How do you get a grip on a protein surface where small hydrophobic side chains sit among charged ones? Covering the hydrocarbon releases water, but covering a charge is costly unless it finds a partner. That is the problem posed by a mostly helical site on a HEAT domain containing protein from Halothiobacillus, and our binder is a nanobody. Every structure and outcome here reflects a computer prediction of the interface, not a laboratory measurement.

Here is the target: MAATFFCPQCFTKVAESTEICPHCHTNIKQYLHHVPYVTRLIHALGHPESEARMSATIALAGLAAPEAVKPLLDLIAQWPSDVVQGTQAIDALMQINTKEARQGIDTISKTHPSAVIRHVAERALSRLLEG

And here is the starting nanobody: EVQLVESGGGLVQPGGSLRLSCAASGRTSRILFMGWFRQAPGQEREFVALINADDDLIDYSDSAKGRFTISRDNAKNTVYLQMNSLKPEDTGVYFCAALIIDRGIKVYWGQGTQVTVSS

Numbering runs sequentially along each chain, without any antibody scheme. At the start, the binder's CDR1 and CDR2 loops meet the target helix carrying A115, V116, H119, V120 and R123. CDR3 reaches target T87, I90, D91, M94, R123 and R127, while the framework covers target V84 and hydrogen bonds to S50. Every replacement is in the binder, and each variant is compared with the best so far, our working design.

We begin in CDR2 with L50->I, at a leucine that rests against target V116. Modeling suggests that the binder loses affinity. Isoleucine still reaches V116, but binder D59 no longer does. Moving the branch closer to the backbone may disturb the local fit, and we keep leucine.

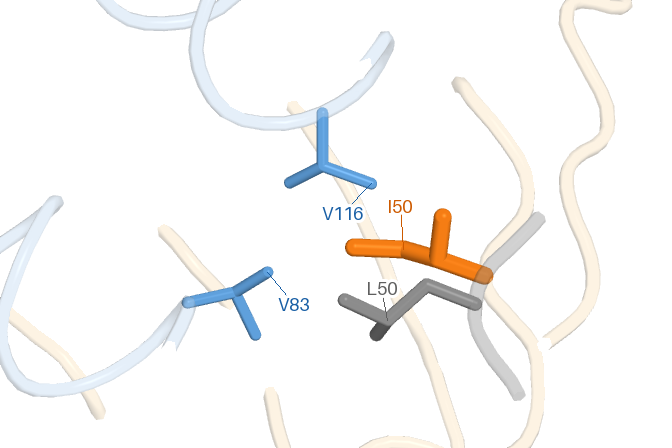
L50->I beside target V83 and V116, with the old side chain in gray, the new one in orange and target residues in blue. In every panel, a dashed line is a polar contact in that particular model; the text goes by what most predictions agree on, which may be fewer bonds.

Now take I105->L in CDR3. This isoleucine lies against target T87, I90, D91 and M94, and its backbone hydrogen bonds to D91. Predicted affinity after the replacement is greatly improved. Leucine preserves all of those contacts and adds target V120, although binder L32 and L57 let go of target H119. Branching farther from the backbone probably lets it bridge the two target helices more fully. L105 enters the working design.

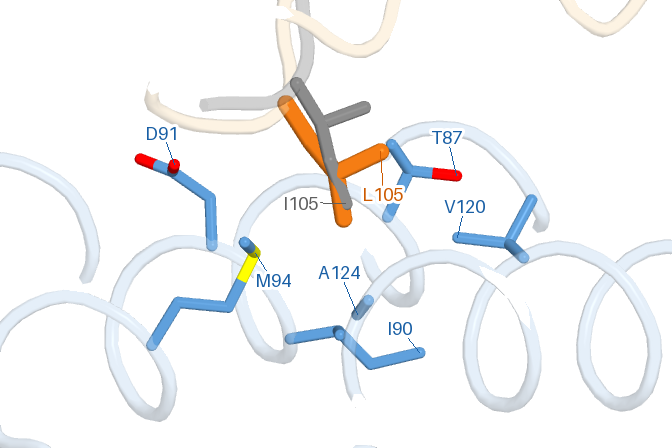
I105->L among target T87, I90, D91, M94, V120 and A124.

In CDR1, F33->L replaces a ring that spans target V116, H119 and V120. In the prediction, this seems strongly unfavorable to binding. Leucine holds only H119, and contacts gained elsewhere, including binder F47 with target V83, do not compensate. The breadth of the ring is probably needed to cover the valines, so phenylalanine stays.

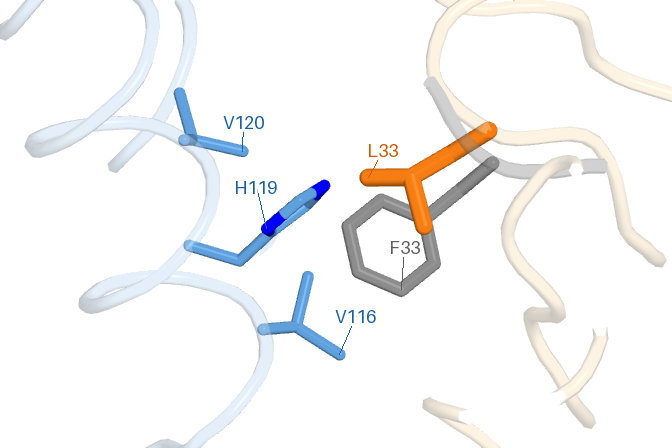
F33->L with target V116, H119 and V120.

What about I101->E, where a CDR3 isoleucine leans on target R123? Modeling suggests a large loss of affinity. Yet glutamate forms salt bridges with target R123 and R127. Meanwhile, the backbone of binder D102 loses its hydrogen bond to R127, and binder L57 leaves target A115. Plausibly, the salt bridges cannot repay those losses and the cost of stripping water from a carboxylate. We keep isoleucine.

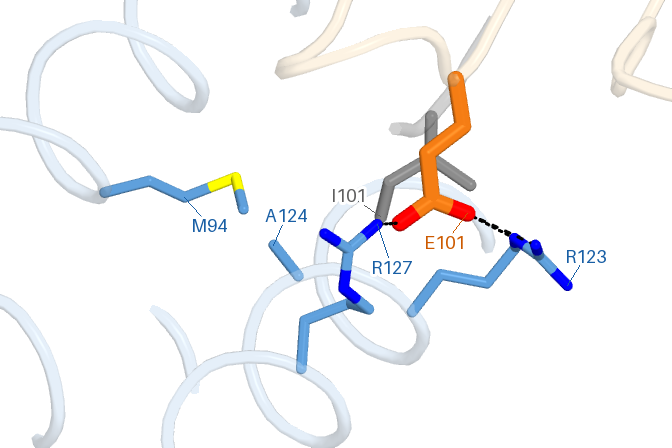
I101->E with target M94, R123, A124 and R127.

Back in CDR2, L57->K changes a leucine that touches target A115. Computed affinity is sharply reduced. Lysine finds no lasting partner, and target V120 now meets binder L99 instead of L105. A charged, flexible chain is likely a poor cover for alanine's methyl group. The working design stands.

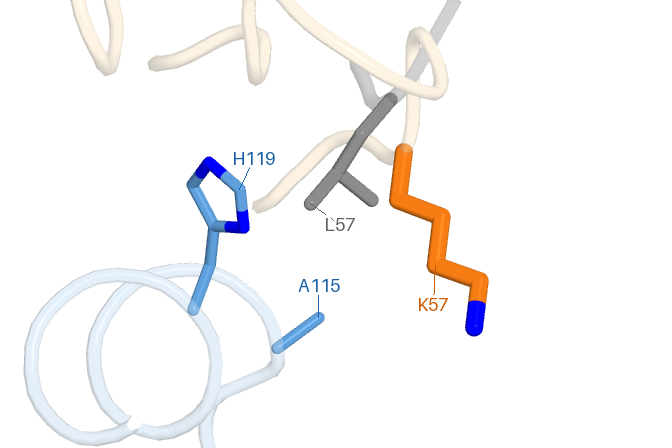
L57->K near target A115 and H119.

The next variant combines L57->P, L99->F and I101->E. Binder L57 touches target A115, L99 in CDR3 grazes target T87, V116 and V120, and I101 meets target R123. Together, the replacements appear highly unfavorable to predicted binding. The model cannot place the nanobody reliably, so we have no new contacts to interpret. I101->E is already damaging alone, but we cannot separate out the effects of the other two. None is kept.

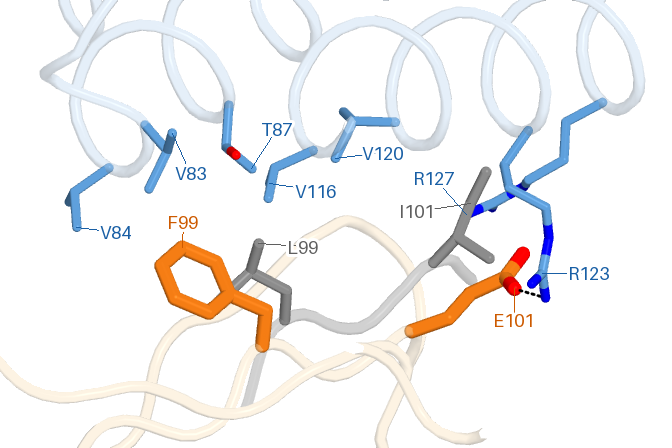
L99->F and I101->E with target V83, V84, T87, V116, V120, R123 and R127.

Consider L32->Q, at a CDR1 leucine lying against target R123. Modeling suggests that the binder loses a great deal of affinity. Glutamine only brushes the arginine, and the nanobody shifts on the target. Some contacts form elsewhere, but binder F33 loses target V120, I101 loses target R123, and L105 loses target I90. Leucine may help seat the whole interface by resting on arginine's hydrocarbon stem, and it stays.

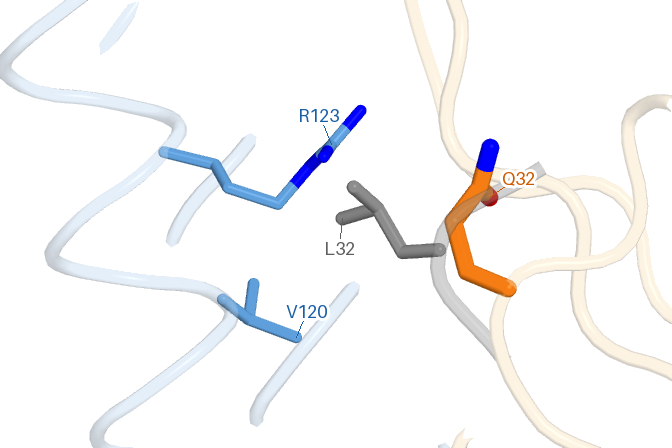
L32->Q beside target V120 and R123.

Now we have D54->E, L57->R and L105->Y together. D54 in CDR2 skims target R123, L57 touches target A115, and L105 nestles among target T87, I90, D91, M94 and V120. Expected affinity is much reduced. No dependable arrangement of the complex emerges, so contacts cannot explain the result. Tyrosine might be too bulky, and arginine might share lysine's difficulty at position 57, but neither is tested alone. We set the variant aside.

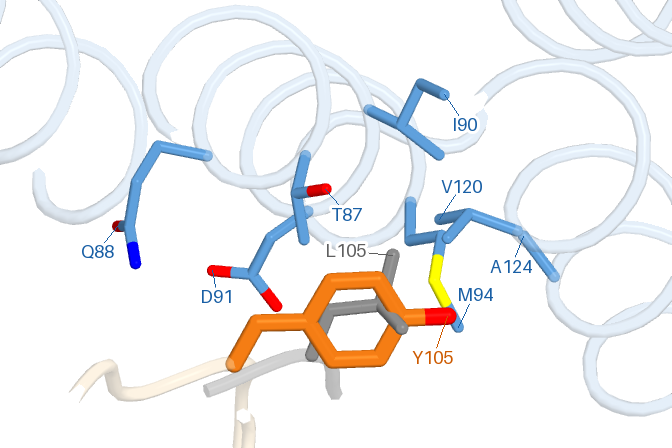
L105->Y among target T87, Q88, I90, D91, M94, V120 and A124.

Within CDR3, we turn to L99->I, D102->T and V107->I. L99 grazes target T87, V116 and V120, the D102 backbone hydrogen bonds to target R127, and V107 just reaches target V84, T87 and Q88. The combination seems favorable to binding in the model. I99 remains a marginal contact and T102 keeps the backbone bond, while I107 now sits firmly against V84 and T87. Binder L57 also regains target H119. The extra carbon at position 107 is a tempting explanation, though no variant isolates it. All three replacements join the working design.

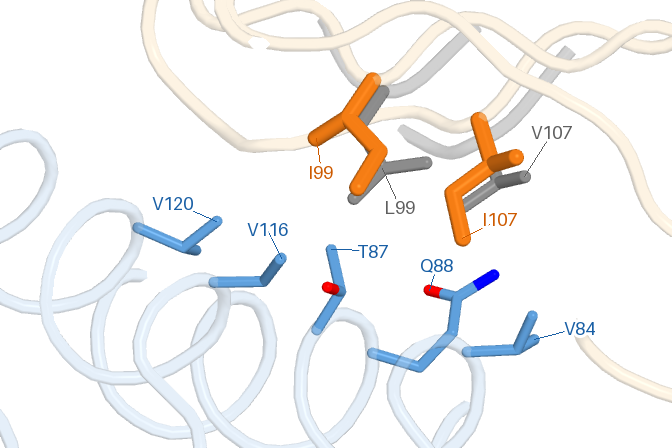
V107->I and L99->I with target V84, T87, Q88, V116 and V120.

In this new background comes L105->I. The leucine touches target T87, I90, D91, M94 and V120. Predicted affinity is reduced. Isoleucine keeps the other contacts and the backbone bond to D91 but gives up V120, even as binder L32 picks up target H119 and V120. We have now seen this exchange in both directions, which supports the idea that leucine's shape suits the gap between the helices. Leucine remains.

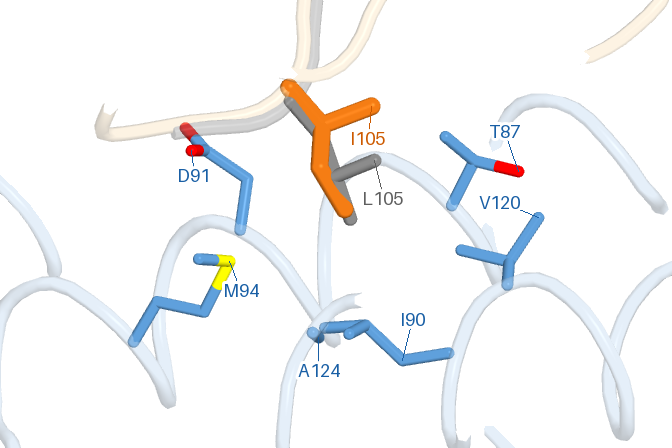
L105->I among target T87, I90, D91, M94, V120 and A124.

Next door, G104->R replaces a glycine in glancing contact with target D91 and M94. Computed affinity is essentially unchanged. Arginine lies along target D91 and Q95 and makes a salt bridge to D91. Perhaps the cost of ordering and dehydrating that long side chain cancels the benefit. The working design keeps glycine.

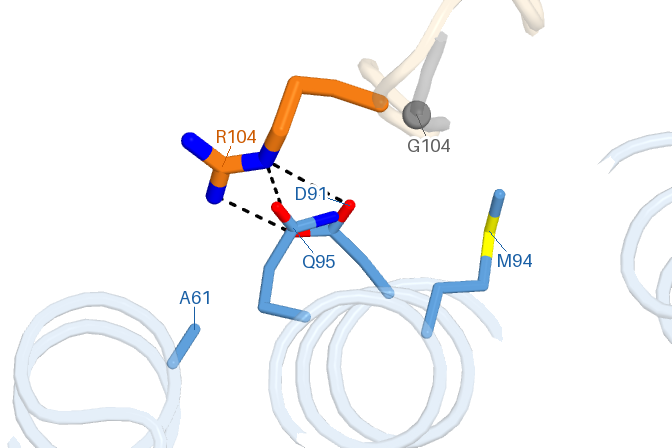
G104->R with target A61, D91, M94 and Q95.

With I101->L, we return to the isoleucine against target R123. This replacement seems inconsequential for predicted binding. Leucine touches target M94 and R127 as well as R123, so a wider reach need not mean an advantage. Either hydrophobic shape apparently serves here, where glutamate does not. Isoleucine is retained.

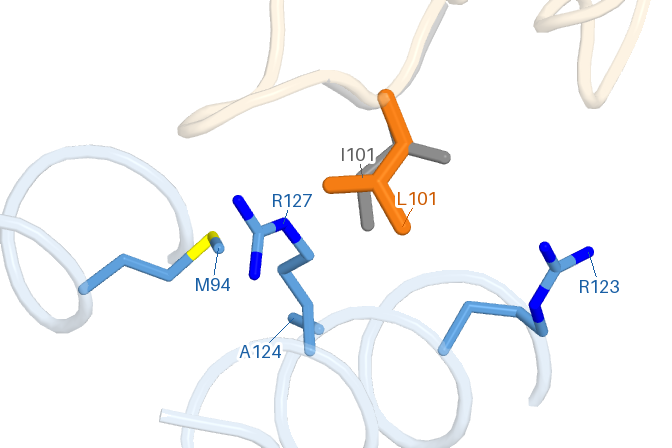
I101->L with target M94, R123, A124 and R127.

Here is D54->E by itself, at the aspartate that skims target R123. Modeling suggests that the binder retains about the same affinity. Glutamate makes no persistent contact, and binder N52 loses its hydrogen bond to target H119. Position 54 looks peripheral, and that bond may contribute little. The replacement is not carried forward.

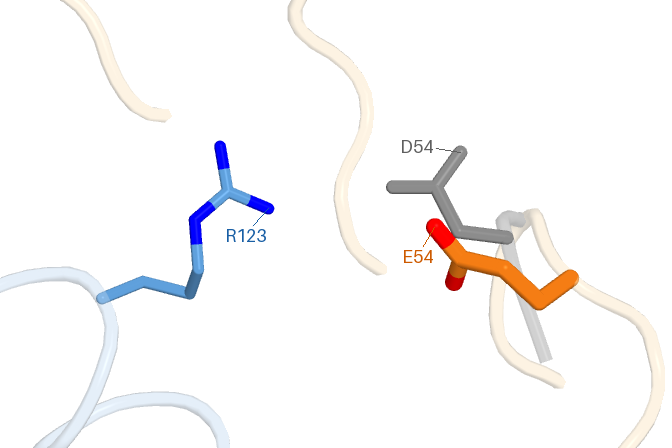
D54->E near target R123.

In CDR1, L32->I alters the leucine resting on target R123. Expected affinity is about the same. Isoleucine rests on that arginine too, which suggests that branching matters less here than at binder positions 50 and 105. We stay with leucine.

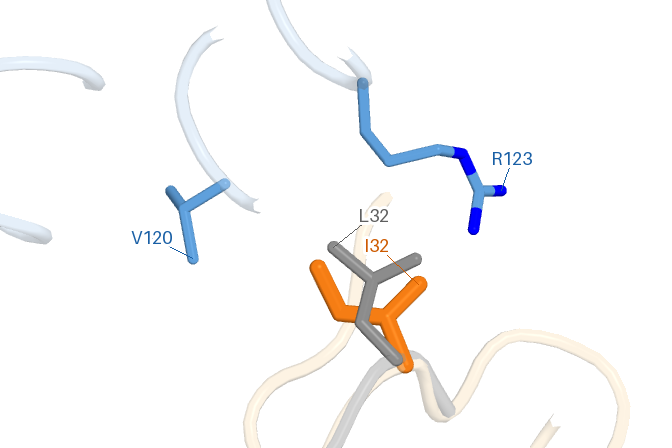
L32->I beside target V120 and R123.

At that same leucine, still against target R123, L32->Q now comes with the revised CDR3 in place. It appears strongly unfavorable to modeled binding. This time glutamine hydrogen bonds to R123. However, despite some gains elsewhere, binder F33 loses target V116, L50 loses target V83, and L105 loses target I90. In both backgrounds, then, this polar side chain seems to loosen hydrophobic contacts well beyond its own position. It is not kept.

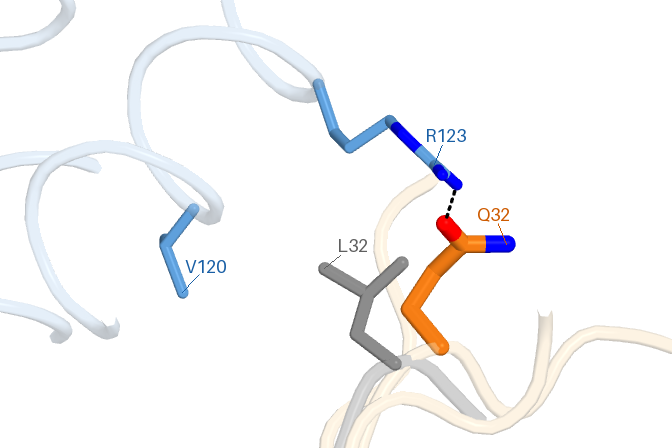
L32->Q with target V120 and R123.

The best design overall therefore carries L99->I, D102->T, I105->L and V107->I. It is predicted to bind far better than the starting nanobody, and its interface is modeled with confidence.

Here is its sequence: EVQLVESGGGLVQPGGSLRLSCAASGRTSRILFMGWFRQAPGQEREFVALINADDDLIDYSDSAKGRFTISRDNAKNTVYLQMNSLKPEDTGVYFCAAIIITRGLKIYWGQGTQVTVSS

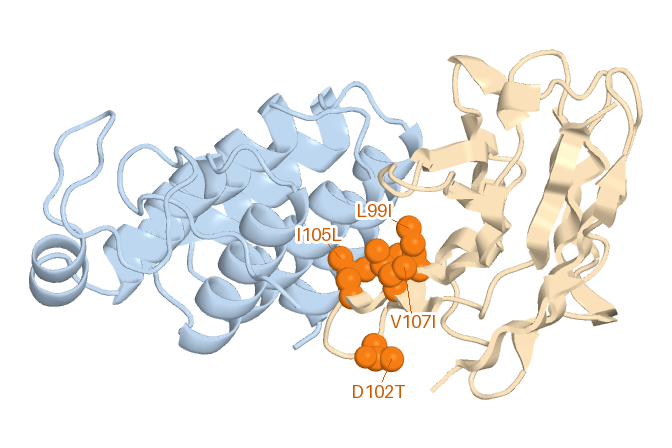
The whole final complex, with the target in pale blue, the binder in pale orange and side chains that differ from the start as orange spheres.

So what does this target want? The predictions favor well-fitted hydrophobic side chains, even beside its charges. They favor leucine at binder position 105, reaching from target I90 and M94 across to V120, and phenylalanine at 33, covering target V116, H119 and V120. They favor leucines at binder positions 50 and 57, against target V116 and A115 respectively, and either leucine or isoleucine at 32 and 101, alongside target R123. Isoleucine at 107, favored in company with I99 and T102, joins the binder's F37 and W109 around target V84, while the CDR3 backbone supplies hydrogen bonds to target D91 and R127.

The predictions argue against shrinking the ring at binder position 33, using isoleucine at 50 or 105, or introducing glutamine at 32, lysine at 57 or glutamate at 101. New salt bridges from positions 101 and 104 bring no predicted gain, so at this site, preserve the hydrophobic contacts and refine their shape first.